Mutating a minibinder against DgoK1

The target was DgoK1, a putative 2-dehydro-3-deoxygalactonokinase from Alphaproteobacteria.

Target sequence: MSYTVAGDWGTSNLRLYRIEDGAVVDRVAGPGIGDLGGQTPEQVLRGALAGWRETSEPRAIHLCGMVGSRNGWIEIPYVDCPADPATWAAGSARAMVDRIPVTIGAGLACTRGSGAPDVMRGEETQIFGAVALMPELASGRHLIALPGTHSKWATVEDGRVTGFQTFVTGELFALLRRHSTLTRAAADDGEPEDEAIGFDAGLDRIAEGGHLLGALFETRAAQLRTGASGRWALGFLSGLVIGAEIAEILPAATGTITLIGDPALADRYGRALAARGLGATVHTGEACALAGLALLETP

Starting binder sequence: MEDIDSFLNQLEFQAQGFGEERAEEVKRLVKELRENVGDPEKARELIDRLIEIFKAEANAEDDIEVFDELFNAVDYLYLLRKEFS

Co-folded model of the target and the binder:
Amino acid sequence: MSYTVAGDWGTSNLRLYRIEDGAVVDRVAGPGIGDLGGQTPEQVLRGALAGWRETSEPRAIHLCGMVGSRNGWIEIPYVDCPADPATWAAGSARAMVDRIPVTIGAGLACTRGSGAPDVMRGEETQIFGAVALMPELASGRHLIALPGTHSKWATVEDGRVTGFQTFVTGELFALLRRHSTLTRAAADDGEPEDEAIGFDAGLDRIAEGGHLLGALFETRAAQLRTGASGRWALGFLSGLVIGAEIAEILPAATGTITLIGDPALADRYGRALAARGLGATVHTGEACALAGLALLETP
Amino acid sequence: MEDIDSFLNQLEFQAQGFGEERAEEVKRLVKELRENVGDPEKARELIDRLIEIFKAEANAEDDIEVFDELFNAVDYLYLLRKEFS
Repeated sequence: MSYTVAGDWGTSNLRLYRIEDGAVVDRVAGPGIGDLGGQTPEQVLRGALAGWRETSEPRAIHLCGMVGSRNGWIEIPYVDCPADPATWAAGSARAMVDRIPVTIGAGLACTRGSGAPDVMRGEETQIFGAVALMPELASGRHLIALPGTHSKWATVEDGRVTGFQTFVTGELFALLRRHSTLTRAAADDGEPEDEAIGFDAGLDRIAEGGHLLGALFETRAAQLRTGASGRWALGFLSGLVIGAEIAEILPAATGTITLIGDPALADRYGRALAARGLGATVHTGEACALAGLALLETP
Repeated sequence: MEDIDSFLNQLEFQAQGFGEERAEEVKRLVKELRENVGDPEKARELIDRLIEIFKAEANAEDDIEVFDELFNAVDYLYLLRKEFS
């Protein structure tokens, strides 16, 4: 069967999909573009595809993500917002691996209302994919969130990404969890339920008017003065940082938010949004990424 | 539908970075979990082993983005386990 390859090549991960007649029939992982272990991007891609190529060559390879960054394989200029799928796809770059055409999707850039610049590279593919999968997103104004290490909140108007904002919430949480004194418990003490209770407490703390920097230390203070468990503290910290992110987007939020991402993180964001009276629909990153990569297929 | 199948695919992707032995173990565990969703006691046992593996790998991970992603997987495994209690 004739096939194409779709891929998301980020800093930390390479994910490749074998596509036959519009359906995923196999998956292969590889190293992210940030650490190729002395190999070139071509060598890594060749190695990852070797099993599939034993029987036939793919017609094309479509990629997104940090592979297109300055420090990736081929630097691709950002496409400026407002951007629709056609304008975005036109900004893609082409390369070759062993005579197989490779298309790499561009990232997006915007200037926020404050005048501050923002960029994404990889998330746009999922956003355009979501619009392709869900016809209701193609008209009117919608807010699409991609929770992650660098969360993105994009405004989509009539199928065009008109602007977006990046929050380093996942990275901040991970750094604080691993390296700060706020949660430096020697053991993972407490029950799993404590984490959920802590999470809700962190959300409430911000909703009641707490400011993030001051509230962060309450994570540690509660452990020292009230006997809060380590699991409670991790939940509380997560609730504070996610709550603070939600508080910043809340003035622009109406109706139902579209969430794209990992199930556990999307669950936490959905709970945070519900606490603020907002609904959410959740979609997997894989489904949205595949739909977006399909938009790069050349006529 | 719950995105259980998509999540299990994600676990297999992540496990390829754990070394051959652990990648094979995760692949086997995921296969068995898919086959045993109707047996809550067995499902919980398989999920507990996955939690053990992913926590160990997360704690050994130097890349902050991968660390975060692995613990997000652990968090969802806890939620999934609760559905089989």

All structures and binding effects described here came from computation rather than measurement.

The first variant carried Asn59→Asp in helix 3 of the binder, where the asparagine's backbone hydrogen-bonded to target Arg178. Given this mutation, the binder was predicted to bind about as well as the starting design, which remained the baseline. Aspartate kept the same bond, presumably because a backbone contact depends little on the side chain.

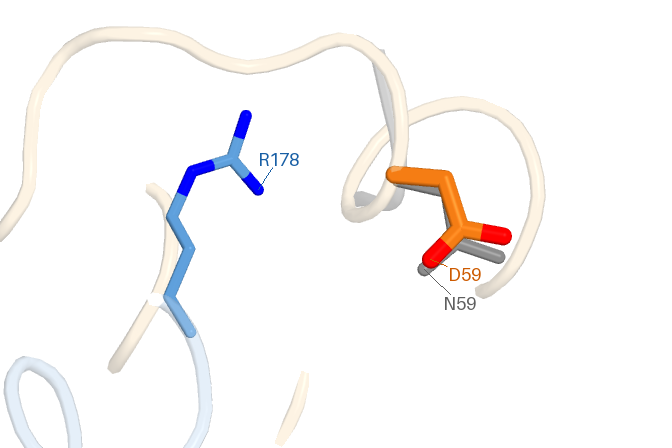
Asn59→Asp beside target Arg178, with the old side chain gray, the new one orange and the target blue. Each close-up shows one of several predicted models, with close polar atoms joined by dashes; the discussion ignores those that don't recur across predictions.

Phe13→Asp replaced a ring in helix 1 that lay against target strand residues Arg15, Tyr17, Arg27, Val28 and Ala29. With this change, binding was expected to decrease relative to the baseline. The variant could not be placed reliably on the target. A small charged group probably could not replace the ring's broad surface, even with arginines nearby.

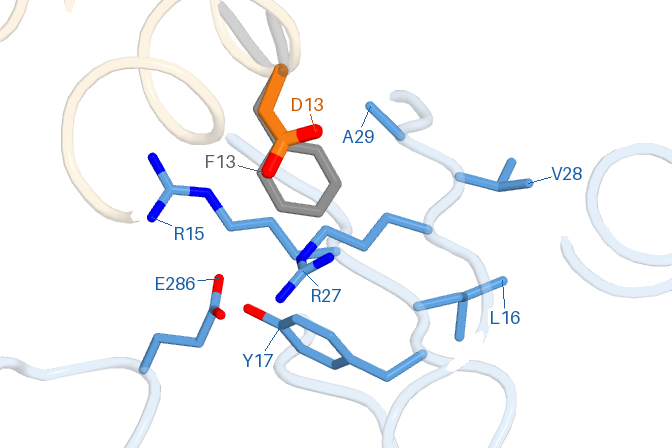
Phe13→Asp, overlaid on the baseline pose, with target Arg15, Tyr17, Arg27, Val28 and Ala29.

Phe13→Glu/Phe67→Asn changed that same ring and another in helix 4, which rested against target Ala174, Arg177 and Arg178. This variant was predicted to bind worse. No dependable bound structure emerged. Replacing aromatic packing with polar groups was a plausible cause, although the two mutations' effects could not be separated.

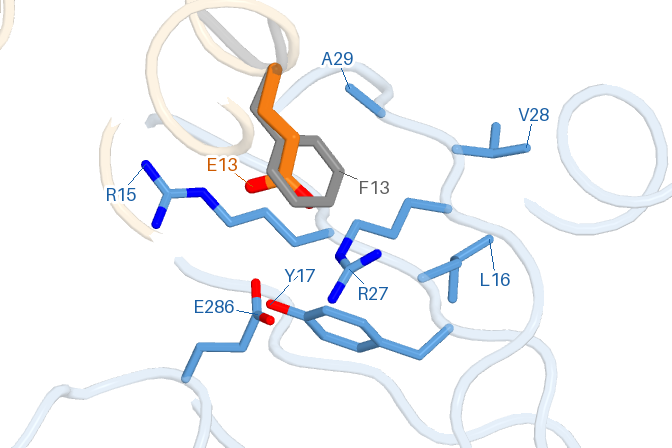
Phe13→Glu, overlaid on the baseline pose, with target Arg15, Tyr17, Arg27, Val28 and Ala29.

Phe13→Val put a small, branched, nonpolar residue where the ring had covered the target's strands. For this mutation, the prediction was looser binding, again with an uncertain pose. Taken with the acidic replacements, it suggested that the site needed phenylalanine's size or flat shape as well as its nonpolar character.

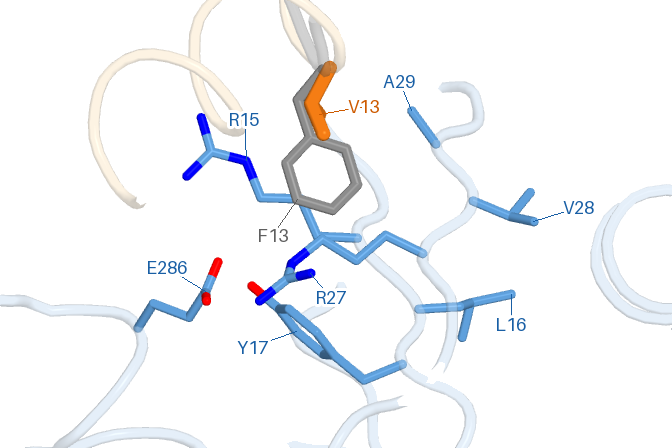
Phe13→Val, overlaid on the baseline pose, with target Arg15, Tyr17, Arg27, Val28 and Ala29.

Phe67→Tyr added a hydroxyl to the ring touching target Ala174, Arg177 and Arg178. Given tyrosine, the binder was predicted to bind better, and this variant became the baseline. The ring kept the same neighbours, so the contacts alone did not explain the gain. A polar tip may have suited the flanking arginines.

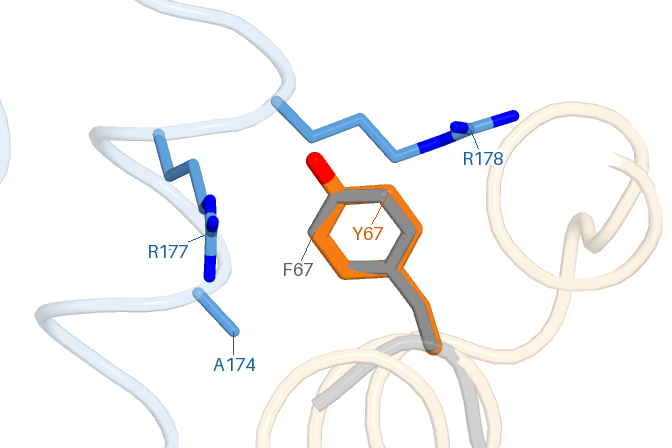
Phe67→Tyr with target Ala174, Arg177 and Arg178.

Asp68→Asn neutralized a helix 4 residue that hydrogen-bonded to target Thr149 and touched Ala174. Once it was introduced, binding was expected to increase, and the mutation was carried forward. Asparagine kept the bond to Thr149 and formed another to the backbone of target Gly170. Nearby, binder Ile64 shifted from target Ala174 to Glu171, and binder Asn72 met target Asp262. Either the new bond or the removal of negative charge near target Glu171 could have helped.

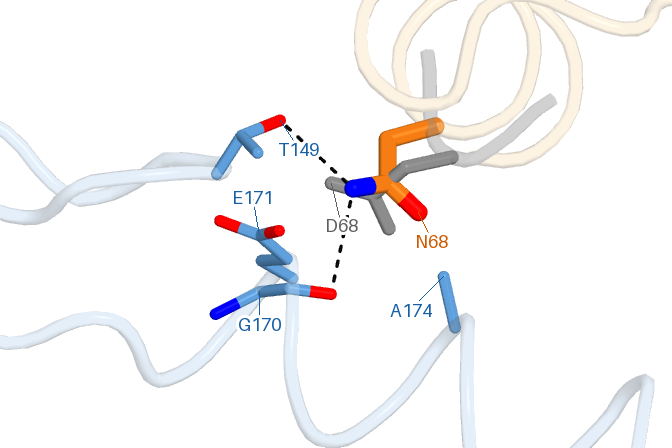
Asp68→Asn with target Thr149, Gly170, Glu171 and Ala174.

Glu2→Tyr/Phe71→Trp altered a loop residue with no lasting target contact and a helix 4 ring lying against target Arg177. This variant bound better in the predictions, and both mutations entered the baseline. Binder Tyr2 reached target Pro263 and Thr284, while Trp71 stayed against Arg177. The new loop contact, a broader ring against the arginine, or both may have been responsible.

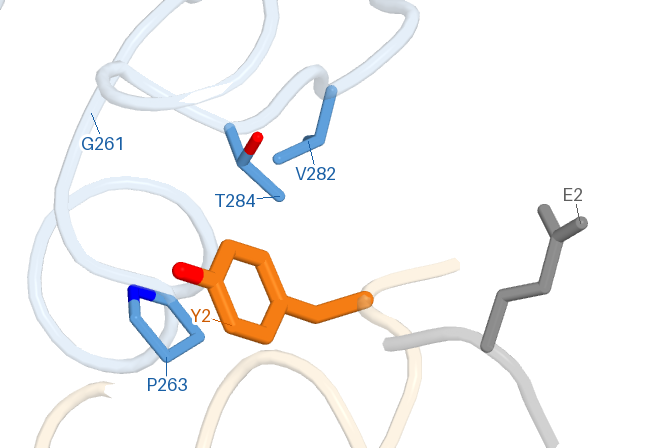
Glu2→Tyr, with the earlier binder overlaid on the new pose, near target Pro263 and Thr284.

Ile64→Lys/Leu79→Phe changed opposite ends of helix 4, where the isoleucine touched target Glu171 and Leu175 and the leucine touched target Ala264 and Asp267. For this pair, the prediction was far looser binding, and neither mutation was kept. No reliable pose was found. Lysine may have brought a charge against nonpolar Leu175, or phenylalanine may have been too bulky for its site.

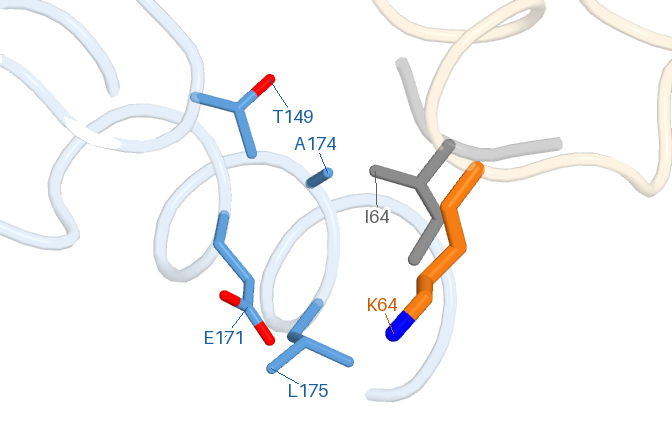
Ile64→Lys with target Thr149, Glu171, Ala174 and Leu175.

Asp62→Glu lengthened a binder loop residue that formed a salt bridge with target Arg178. Given the longer acid, the binder was expected to bind much as before, so the baseline stood. Glutamate only grazed the arginine, which suggested that the salt bridge contributed little.

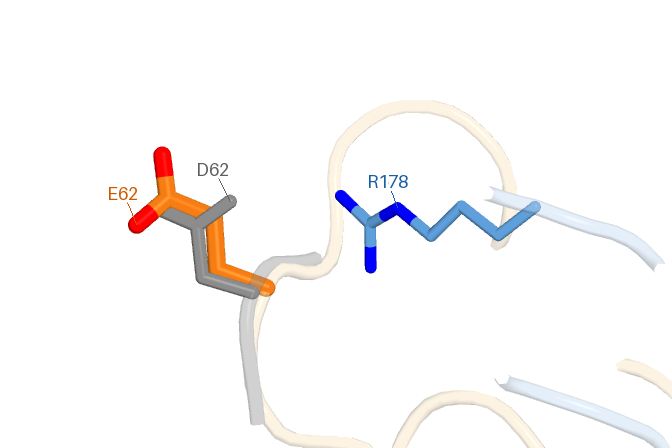
Asp62→Glu beside target Arg178.

Tyr76→Phe removed the hydroxyl from a helix 4 ring resting on target Pro263 and Ala264. With this change, computed binding stayed level with the baseline, and tyrosine was retained. Phenylalanine still met Pro263 but no longer Ala264, so the hydroxyl and the alanine contact both appeared dispensable.

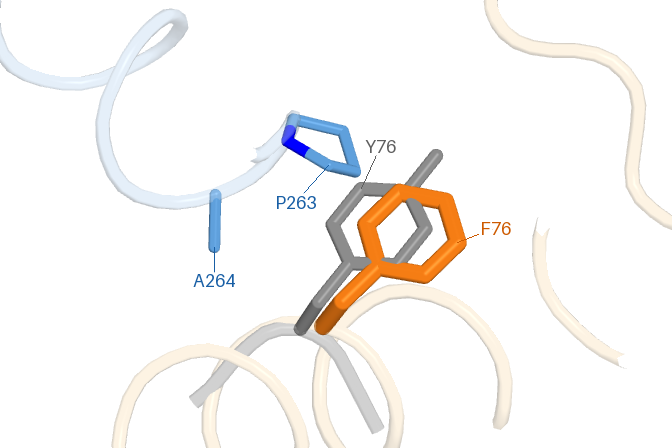
Tyr76→Phe with target Pro263 and Ala264.

Asn68→Ser shortened the side chain that hydrogen-bonded to target Thr149 and the Gly170 backbone. This variant was predicted to bind about equally, and asparagine stayed. Serine only brushed target Thr149, Gly170 and Ala174, and binder Asn72 lost a hydrogen bond to target Asp262. Since serine managed without asparagine's bonds, the earlier gain at position 68 more likely came from removing aspartate's charge.

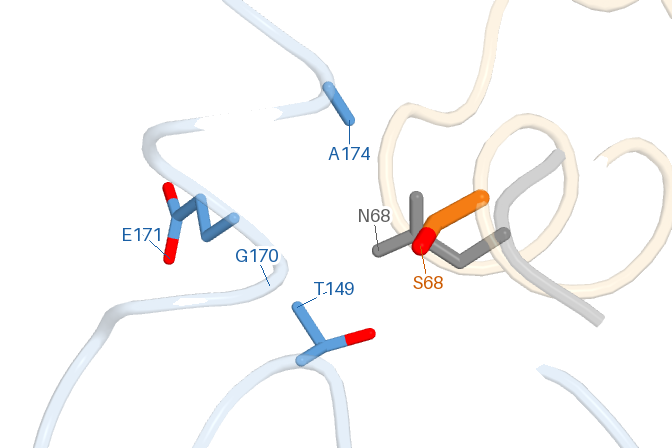
Asn68→Ser with target Thr149, Gly170, Glu171 and Ala174.

Asp62→Asn/Asp75→Lys replaced the loop acid paired with target Arg178 and a helix 4 acid that formed a salt bridge with target Arg268 while lying near Glu195. Once both were changed, binding was expected to decrease, and the pair was dropped. Binder Asn62 scarcely reached Arg178, while Lys75 paired with Glu195 but faced the like charge of Arg268. Binder Tyr67 also gained a hydrogen bond to target Arg177. Because the salt bridge at position 62 had seemed expendable, the charge reversal was the likelier cause, although it was never tested alone.

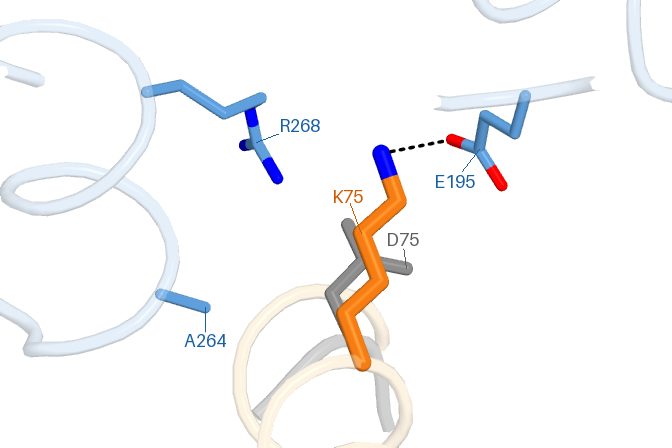
Asp75→Lys with target Glu195, Ala264 and Arg268.

Glu65→Asn changed a helix 4 residue that touched and hydrogen-bonded to target Ser12. Given asparagine, the binder was predicted to bind about the same, leaving the baseline unchanged. The shorter amide bonded to target Ser12 and Thr149, suggesting that these loops accepted either a charged or a neutral polar partner.

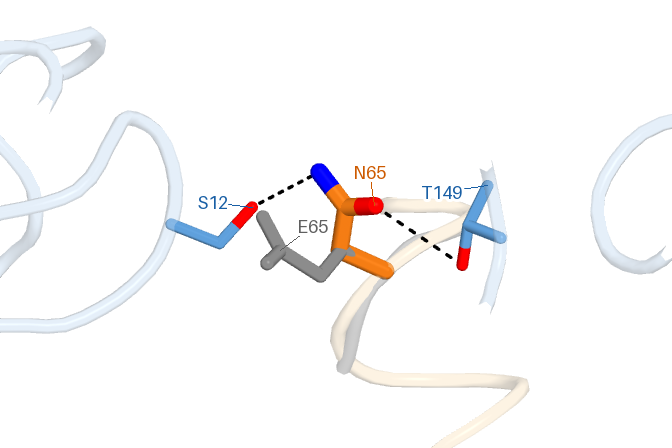
Glu65→Asn with target Ser12 and Thr149.

Tyr67→Ile put a branched aliphatic side chain in place of the ring spanning target Ala174, Arg177 and Arg178. With this change, computed binding fell below the baseline, and tyrosine stayed. Isoleucine reached only Arg178. It probably lacked the length and flat face that let both tyrosine and phenylalanine cover this stretch of target helix.

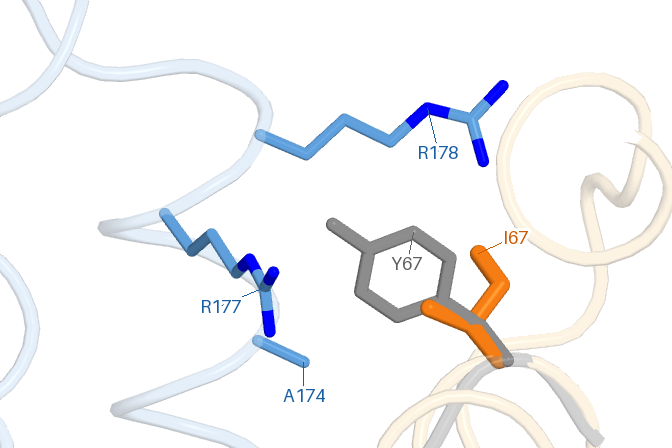
Tyr67→Ile with target Ala174, Arg177 and Arg178.

Gly17→Leu added a side chain at a helix 1 position with no persistent target contact. This variant was predicted to bind better and became the baseline. Leucine itself only skimmed target Ser12 and Asn13, but neighbouring binder Gln16 traded its hydrogen bond to the target's Ala29 backbone for bonds to Asn13 and the Ser12 backbone. Binder Tyr78 gained a bond to target Arg231, while binder Asp63 and Glu65 lost theirs to Ser12. The benefit was probably indirect, arising from this rearrangement or from leucine's greater tendency to form a helix.

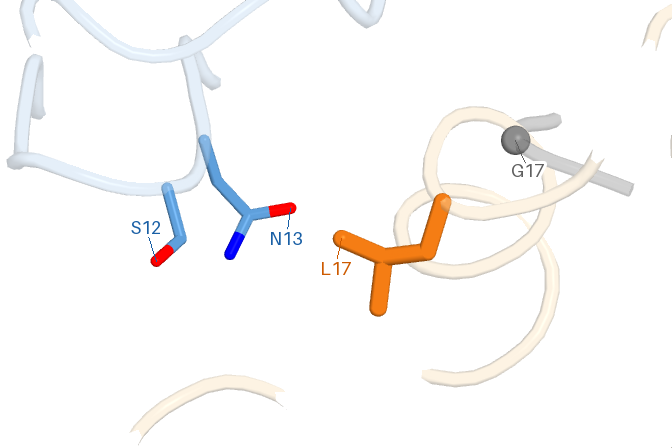
Gly17→Leu with target Ser12 and Asn13.

Asn72→Val replaced a helix 4 amide that sat against target Asp262 and Leu265. For this mutation, the prediction was far looser binding, and asparagine was kept. Valine touched the same residues, but binder Gln16 lost its bonds to target Ser12 and Asn13, and binder Tyr2 lost contact with target Thr284. A nonpolar, β-branched residue may have suited neither the nearby aspartate nor its own helix, shifting how the binder sat.

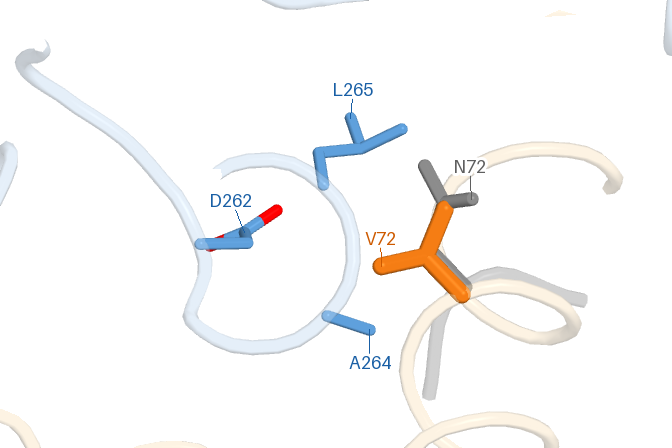
Asn72→Val with target Asp262, Ala264 and Leu265.

The best design overall carried Glu2→Tyr/Gly17→Leu/Phe67→Tyr/Asp68→Asn/Phe71→Trp. It was predicted to bind far better than the starting design, and its interface was modelled with confidence.

Final binder sequence: MYDIDSFLNQLEFQAQLFGEERAEEVKRLVKELRENVGDPEKARELIDRLIEIFKAEANAEDDIEVYNELWNAVDYLYLLRKEFS

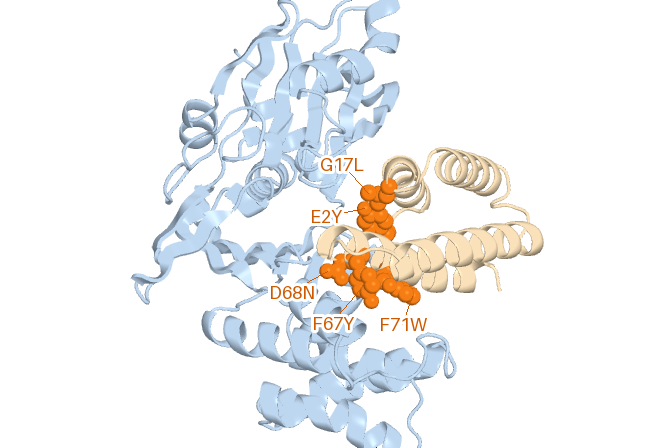
The final complex, with the target pale blue, the binder pale orange and the side chains that differ from the start as orange spheres.

Taken together, the predictions favored aromatic side chains at separate patches of this target: phenylalanine at binder position 13 over the strands bearing Arg15, Tyr17 and Arg27, and tyrosine at 67 across Ala174, Arg177 and Arg178. Binder Tyr2 and Trp71, against target Pro263 and Arg177 respectively, were favored as a pair. Elsewhere in the binder, the predictions preferred a neutral polar residue at 68, asparagine at 72 beside target Asp262, and leucine over glycine at 17. Paired mutations gave less direct support for keeping binder Ile64, Asp75 and Leu79, while positions 59, 62, 65 and 76 tolerated the mild single changes tried. The changes to avoid, by these predictions, were small or acidic residues at 13, loss of the ring at 67, aspartate at 68, valine at 72 and, more tentatively, lysine at 64 or 75 and phenylalanine at 79.